The binder covers a mostly helical surface on an RxLR effector from Phytophthora cactorum, a PexRD54 WY domain-containing protein. Leucine, isoleucine and phenylalanine side chains form a hydrophobic patch there, accompanied by a histidine and several charged residues.

Target sequence: MKLFNKEHPMKQTSLVTTLASHFEYDGLAKIIEAAKAVPKTAKFAKRLEFELIQRWLAQEKNPDEVFQLLKLDVMRYDLFEKPELFTWVKYVDDFNKMYPEQETTLFAKMSKLVDESALVDMLVKAKSVVSTEKLALRVQAEQTKLWLQNQRTPDDLFTLLRLDKAGDSLLENPIFDAWIKYADDFREMYPQVKYGSHCDNR

Starting minibinder, 78 residues: DDDDDDDEEFEKALMKILKSLDKIKKKVKKKSGGGGSSSSSAEKSAYVKELQKIAQEDPQNPVLKAVVAFLLKLVNAQ

Binder helix 1 lies against target L15, T18, L19, H22 and F44, and its acidic end pairs with target K43 and R47. Y47 in binder helix 2 meets target H22 and F23, while helix 3 covers target F23, L28, I31 and F44.

All structures and binding outcomes here are computational estimates, and none has been measured. Each mutant is made from, and compared with, the best design so far, called the template.

## Mutant 1: L21Y

Problem: Is the L21Y mutant predicted to be a stronger binder than the template?

Solution: No, far weaker. Binder L21, in helix 1, only grazes target H22. Tyrosine may be too bulky here, but the mutant has no reliable pose, so contacts cannot settle the cause. The starting design remains the template.

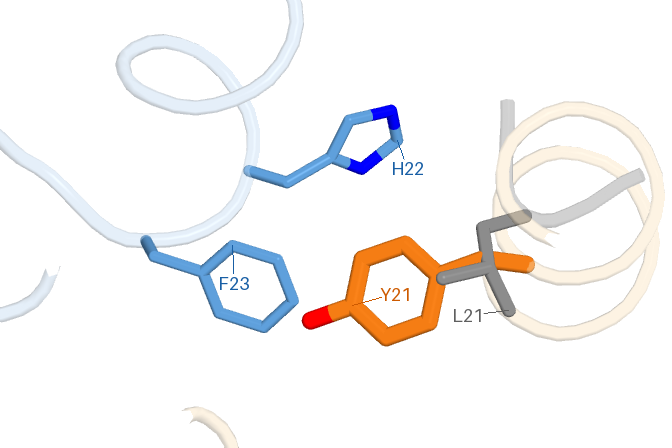
L21Y beside target H22 and F23, with the old side chain in gray, the new one in orange and target residues in blue. The close-ups each come from a single predicted structure, whose polar contacts are dashed; only those that persist from model to model count as bonds in the text.

## Mutant 2: D7N, L14K, D22Q

Problem: D7N, L14K and D22Q in helix 1: keep or toss, binding-wise?

Solution: Toss; predicted binding worsens. Binder L14 rests on target L15 and F44, whereas lysine leaves F44 and pairs with target E51. Binder N7 hydrogen-bonds to target R47, and Q22 only brushes target H22. The pose shifts, and binder L18 loses target L19. The new polar links may not repay the lost packing.

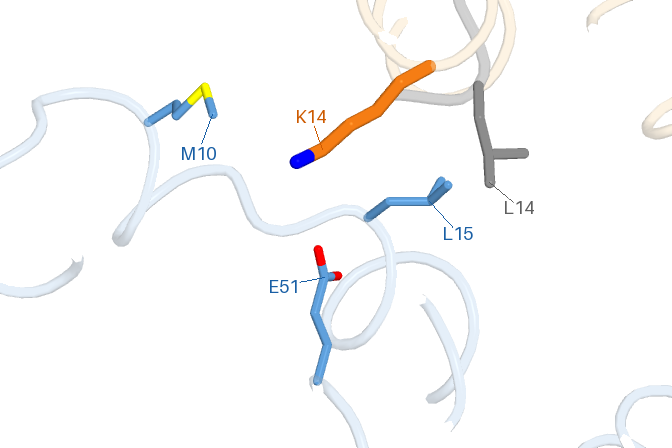
L14K with target M10, L15 and E51, the old binder laid onto the new pose.

## Mutant 3: L21I, D22H, F70I

Problem: True or false: L21I, D22H and F70I together weaken predicted binding.

Solution: True, by a wide margin, so the template stays. In the template, binder L21 and D22 sit by target H22, and F70 in helix 3 lies against target I31 and F44. Isoleucine may cover that patch less well than a ring, but no dependable pose emerges and no single swap can be blamed.

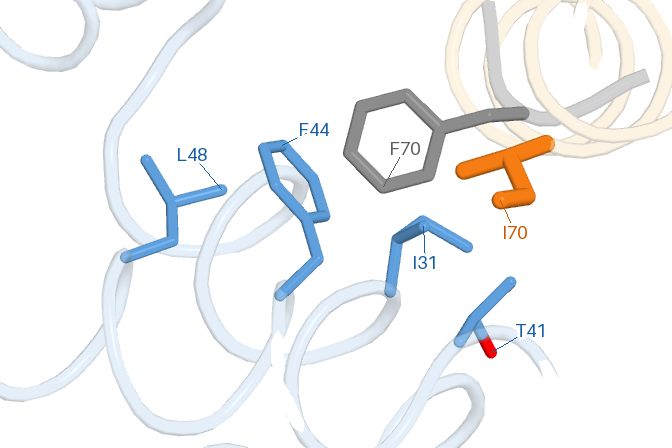
F70I with target I31, T41, F44 and L48, the mutant laid onto the template's pose.

## Mutant 4: D4N, L18F, D22N

Problem: Do D4N, L18F and D22N make this binder stickier to the target?

Solution: No, it is predicted to be much less sticky and is dropped. In the template's helix 1, D4 pairs with target K43, L18 nestles against target T18 and L19, and D22 touches target H22. The mutant cannot be placed with confidence. Lost charge and crowding by the new ring are both plausible causes.

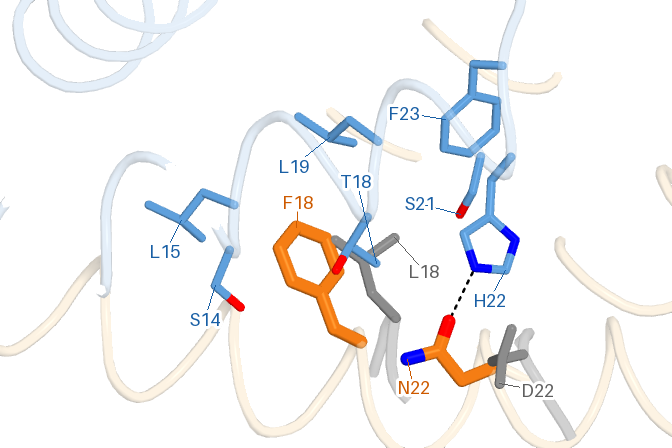
L18F and D22N near target L15, T18, L19, H22 and F23.

## Mutant 5: L74M

Problem: Would L74M likely compromise the binder's hold on the target?

Solution: Yes, the predicted hold weakens severely, so leucine stays. Binder L74, in helix 3, fits among target F23, L28 and I31. Methionine retains only I31, and binder M15 also loses target T18. Both side chains are hydrophobic, which suggests that this site needs leucine's branched shape.

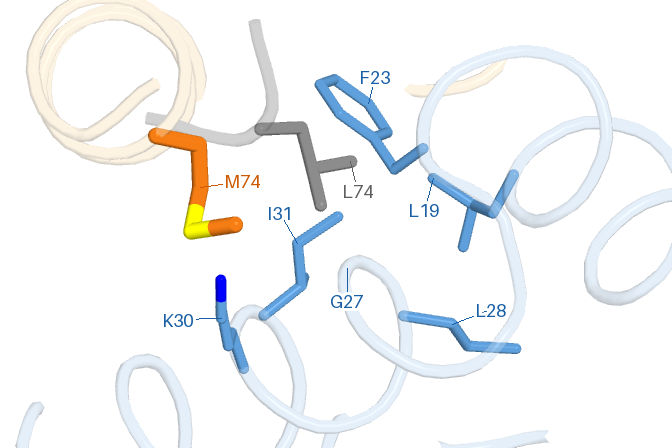
L74M among target residues including F23, L28 and I31.

## Mutant 6: F70S

Problem: Would F70S be a gain or a loss for binding?

Solution: A large predicted loss, and the swap is discarded. The ring of binder F70 spans target I31 and F44, while the serine mutant finds no trustworthy pose. A small polar side chain probably leaves this oily surface uncovered. The loss with mutant 3, which also removes the ring, fits that reading.

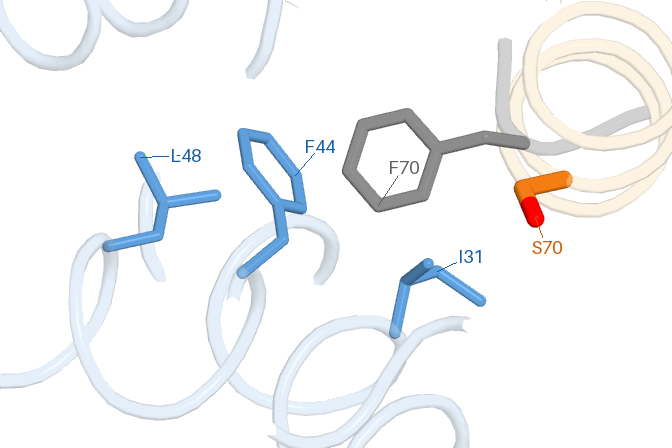
F70S with target I31, F44 and L48, the mutant laid onto the template's pose.

## Mutant 7: D3I, E11S, L21I

Problem: Is the mutant with D3I, E11S and L21I a stronger binder than the template?

Solution: No, it is computed to be far weaker and is set aside. Of these helix 1 residues, D3 and L21 hardly reach the target, but E11 leans on target L15 and forms a salt bridge with target R47. Short, neutral serine probably cannot do either job, though the uncertain pose and accompanying swaps leave the cause open.

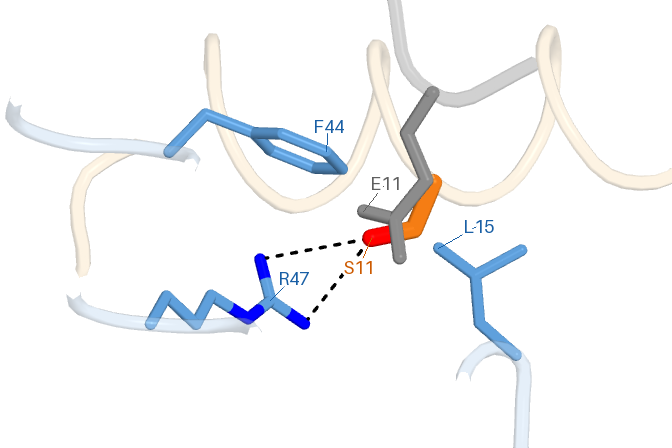
E11S with target L15, F44 and R47.

## Mutant 8: L71F

Problem: L71F in helix 3: keep or toss?

Solution: Toss; modelled binding worsens. Binder L71 touches target F23, and phenylalanine reaches target L19 as well. Other contacts appear, including binder F70 with target I32, but M15 loses target T18 and L18 loses its backbone hydrogen bond to target H22. The larger ring may gain its contacts by unsettling helix 1.

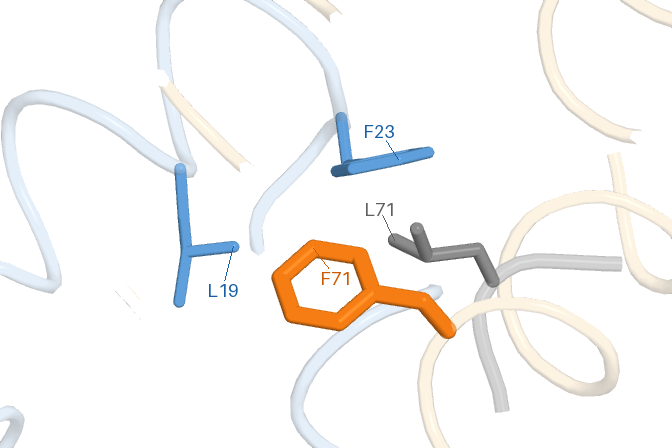
L71F with target L19 and F23.

## Mutant 9: S40K

Problem: True or false: S40K makes the design a weaker binder.

Solution: False, it is predicted to bind more strongly and becomes the template. Binder S40, in helix 2, has no lasting target contact. Lysine forms a salt bridge with target E24 in a loop, and binder A77 settles against target G27. Lysine's length and positive charge probably help by reaching an acid that serine cannot.

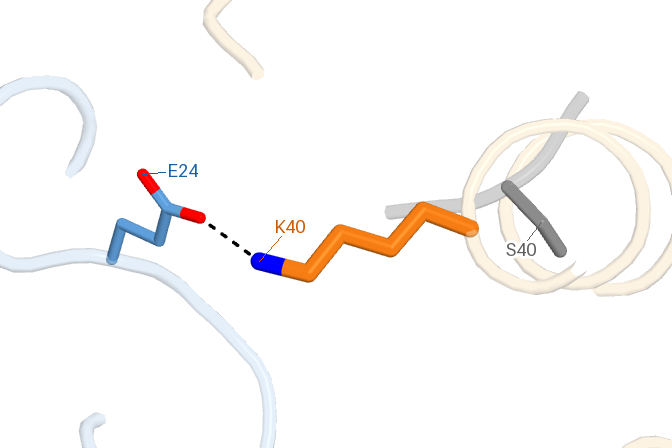
S40K with target E24.

## Mutant 10: L18I, K25P, V75A

Problem: Do L18I, K25P and V75A make the binder stickier?

Solution: No, far less sticky in the prediction, so none is kept. Binder residue 18 trades target T18, L19 and H22 for L15. Proline loses K25's hydrogen bond to the backbone of target S21, and A75 scarcely reaches target F23, where valine rests. The pose shifts. Proline tends to disrupt helices, but any of these swaps could contribute.

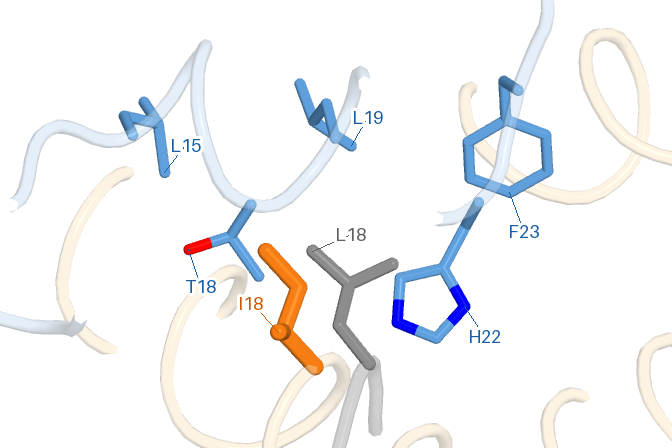
L18I with target L15, T18, L19, H22 and F23.

## Mutant 11: D7A

Problem: Would D7A likely compromise the hold on the target?

Solution: Unlikely; the predicted hold stays about the same, and the template is unchanged. Binder D7, in helix 1, forms a salt bridge with target R47, while alanine makes no consistent contact. The bridge seems dispensable, perhaps because other acids on this helix lie nearby.

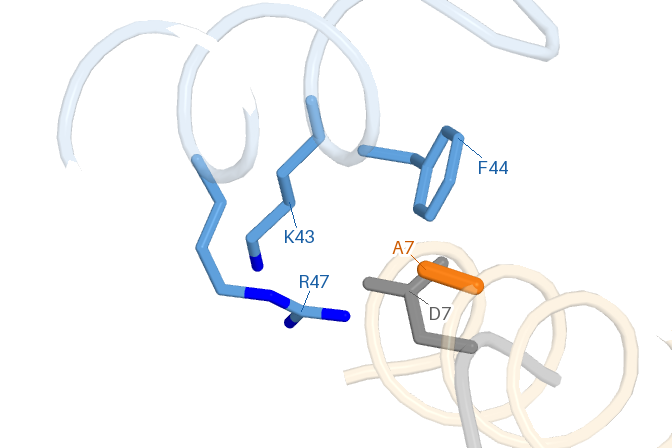
D7A with target K43, F44 and R47.

## Mutant 12: D7N, A77S, Q78A

Problem: Would D7N, A77S and Q78A be a gain or a loss for binding?

Solution: A predicted loss, so the template stands. Binder N7 gives up the bridge to target R47, and S77 keeps target G27 but loses I31. At the binder's tip, A78 loses glutamine's packing against target F23 and its hydrogen bond to the backbone of target E24. Since D7A is tolerated, suspicion falls on the other swaps, though neither is tested alone.

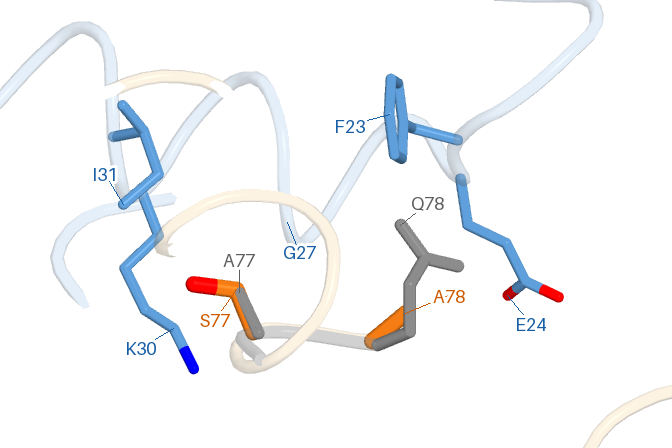
A77S and Q78A with target F23, E24, G27, K30 and I31.

## Mutant 13: L74F

Problem: Is the L74F mutant a stronger binder than the template?

Solution: No, it is modelled as far weaker and is rejected. Phenylalanine keeps target F23 and I31 but exchanges L28 for G27 and K30. Binder K73 and A77 both lose target I31. Like methionine, the ring misses target L28, again suggesting that leucine's shape matters.

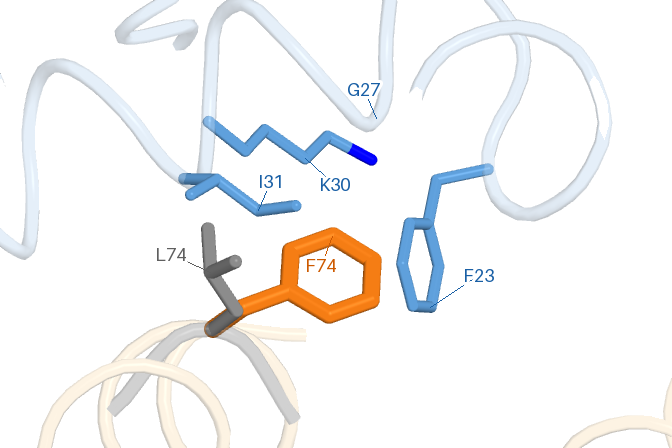
L74F with target F23, G27, K30 and I31, the old binder laid onto the new pose.

## Mutant 14: L14M

Problem: L14M: keep or toss, binding-wise?

Solution: Either; predicted binding is essentially unaffected, and the template retains leucine. Binder L14 touches target L15 in this template, and methionine adds target L19 and F44. Meanwhile, binder E11 and F70 lose target F44, so gains and losses may cancel.

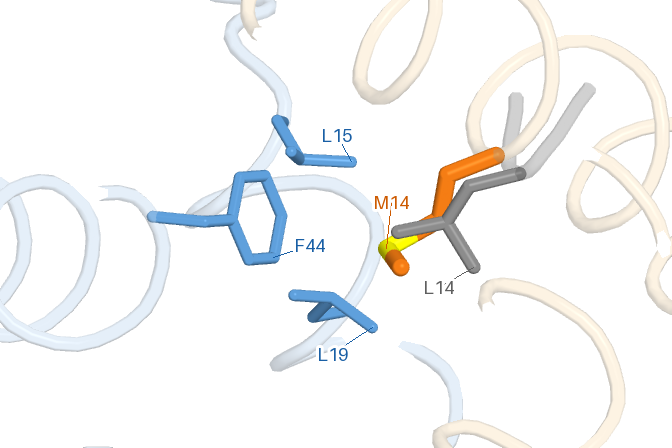
L14M with target L15, L19 and F44.

## Mutant 15: K12A, K25R, K73A

Problem: True or false: K12A, K25R and K73A make a weaker binder.

Solution: False, predicted binding strengthens, and all three join S40K in the template. Binder R25 keeps lysine's hydrogen bond to the backbone of target S21 and adds packing against target H22. Binder residue 12 has no steady contact in either form, and residue 73 still touches target I31. Arginine's flat end may suit the histidine ring, and alanines may steady the helices, but these effects are not separated.

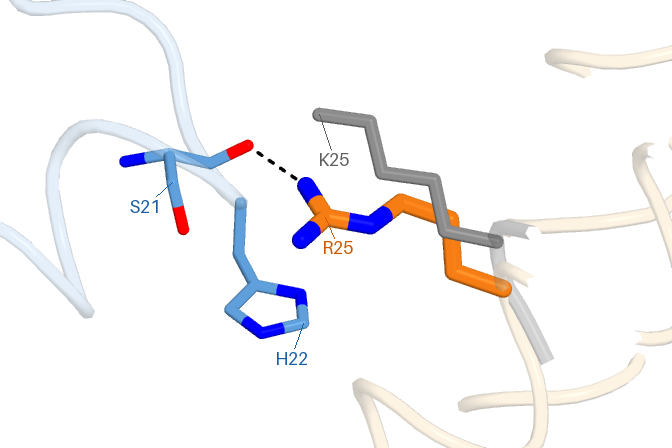
K25R with target S21 and H22.

## Mutant 16: L14E, M15L, V75I

Problem: Do L14E, M15L and V75I make the binder stickier?

Solution: No, it is expected to be much less sticky and is dropped. Binder E14 keeps target L15 and pairs with target R47, but loses F44 and sits near the like charge of target E51. Binder residue 15 loses its contact, I75 still meets target F23, and the pose moves. As in mutant 2, a charge at position 14 may draw helix 1 out of place.

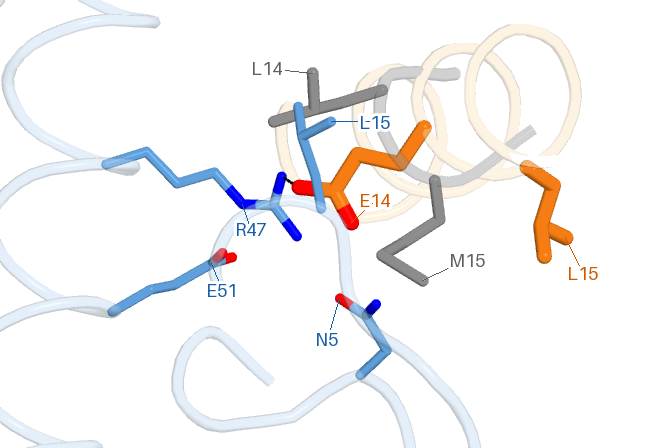
L14E and M15L with target N5, L15, R47 and E51, the old binder laid onto the new pose.

## Mutant 17: D7A, E8D, L14A

Problem: Would D7A, E8D and L14A likely compromise the hold?

Solution: Unlikely; the hold is predicted to tighten, and this becomes the template. Binder residue 7 trades salt bridges with target K43 and R47 for packing against F44. Binder D8 pairs with target R47, where E8 has no steady partner. Binder A14 keeps target L15 but leaves F44, while F70 gains target I32 and L71 loses target F23. The shorter side chains may fit better together, since D7A alone is neutral in an earlier template.

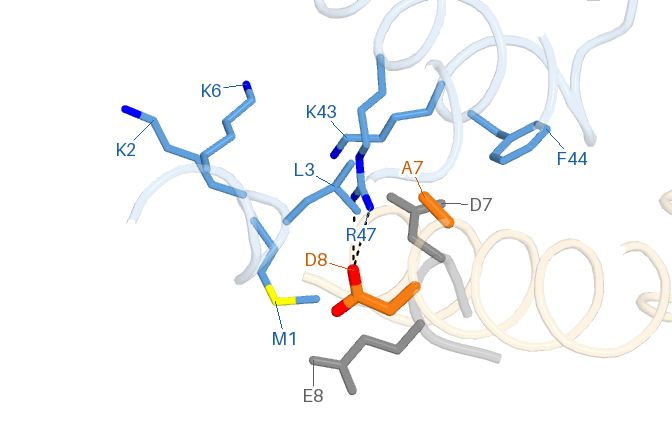
D7A and E8D with target residues including K43, F44 and R47.

## Mutant 18: D22E

Problem: Would D22E be a gain or a loss for binding?

Solution: Neither, by prediction, so aspartate stays. Binder D22 only skims target H22, while the longer glutamate lies against it and forms a hydrogen bond. However, binder Y47 loses target F23, and E11 comes near negatively charged target E51, possibly offsetting the gain.

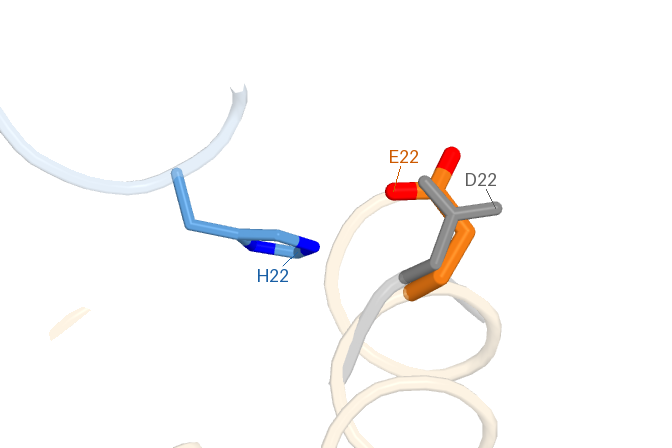
D22E with target H22.

## What this target wants

The best design is mutant 17, carrying D7A, E8D, K12A, L14A, K25R, S40K and K73A. It is predicted to bind far better than the start, with a confidently modelled interface.

Final sequence: DDDDDDADEFEAAAMKILKSLDKIRKKVKKKSGGGGSSSKSAEKSAYVKELQKIAQEDPQNPVLKAVVAFLLALVNAQ

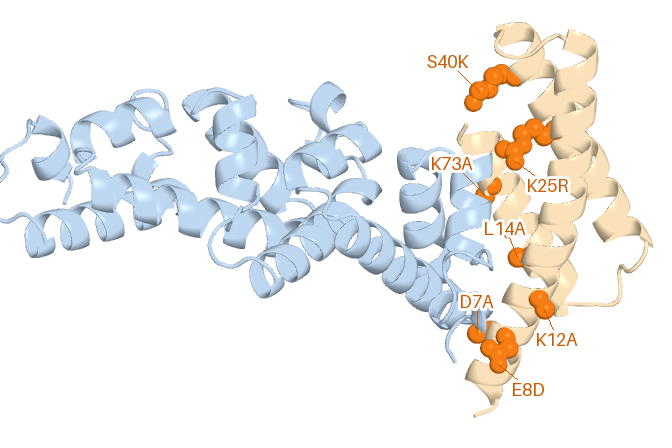
The final complex, with the target in pale blue, the binder in pale orange and side chains that differ from the start as orange spheres.

The predictions favor closely fitted hydrophobic side chains on binder helix 3: phenylalanine at 70 against target I31, I32, A35, F44 and L48, and leucine at 74 among target F23, L28 and I31. Binder L18, Y47, V75, A77 and Q78 extend the packing, though none is tested alone.

Around this core, they favor acids at binder 4, 8 and 11 facing target K43 and R47, and arginine at 25 beside target S21 and H22. Lysine at 40 is favored when introduced, although its bridge to target E24 is not among the final contacts. Binder position 14 accepts nonpolar leucine, methionine or, alongside other swaps, alanine.

The predictions argue against reshaping binder L74, shrinking F70 or placing aromatic rings at 21 or 71. With less certainty, because the swaps come in groups, they also disfavor charge at 14, proline at 25 and replacements for L18. Extra contacts tend to bring no predicted benefit when they displace existing packing.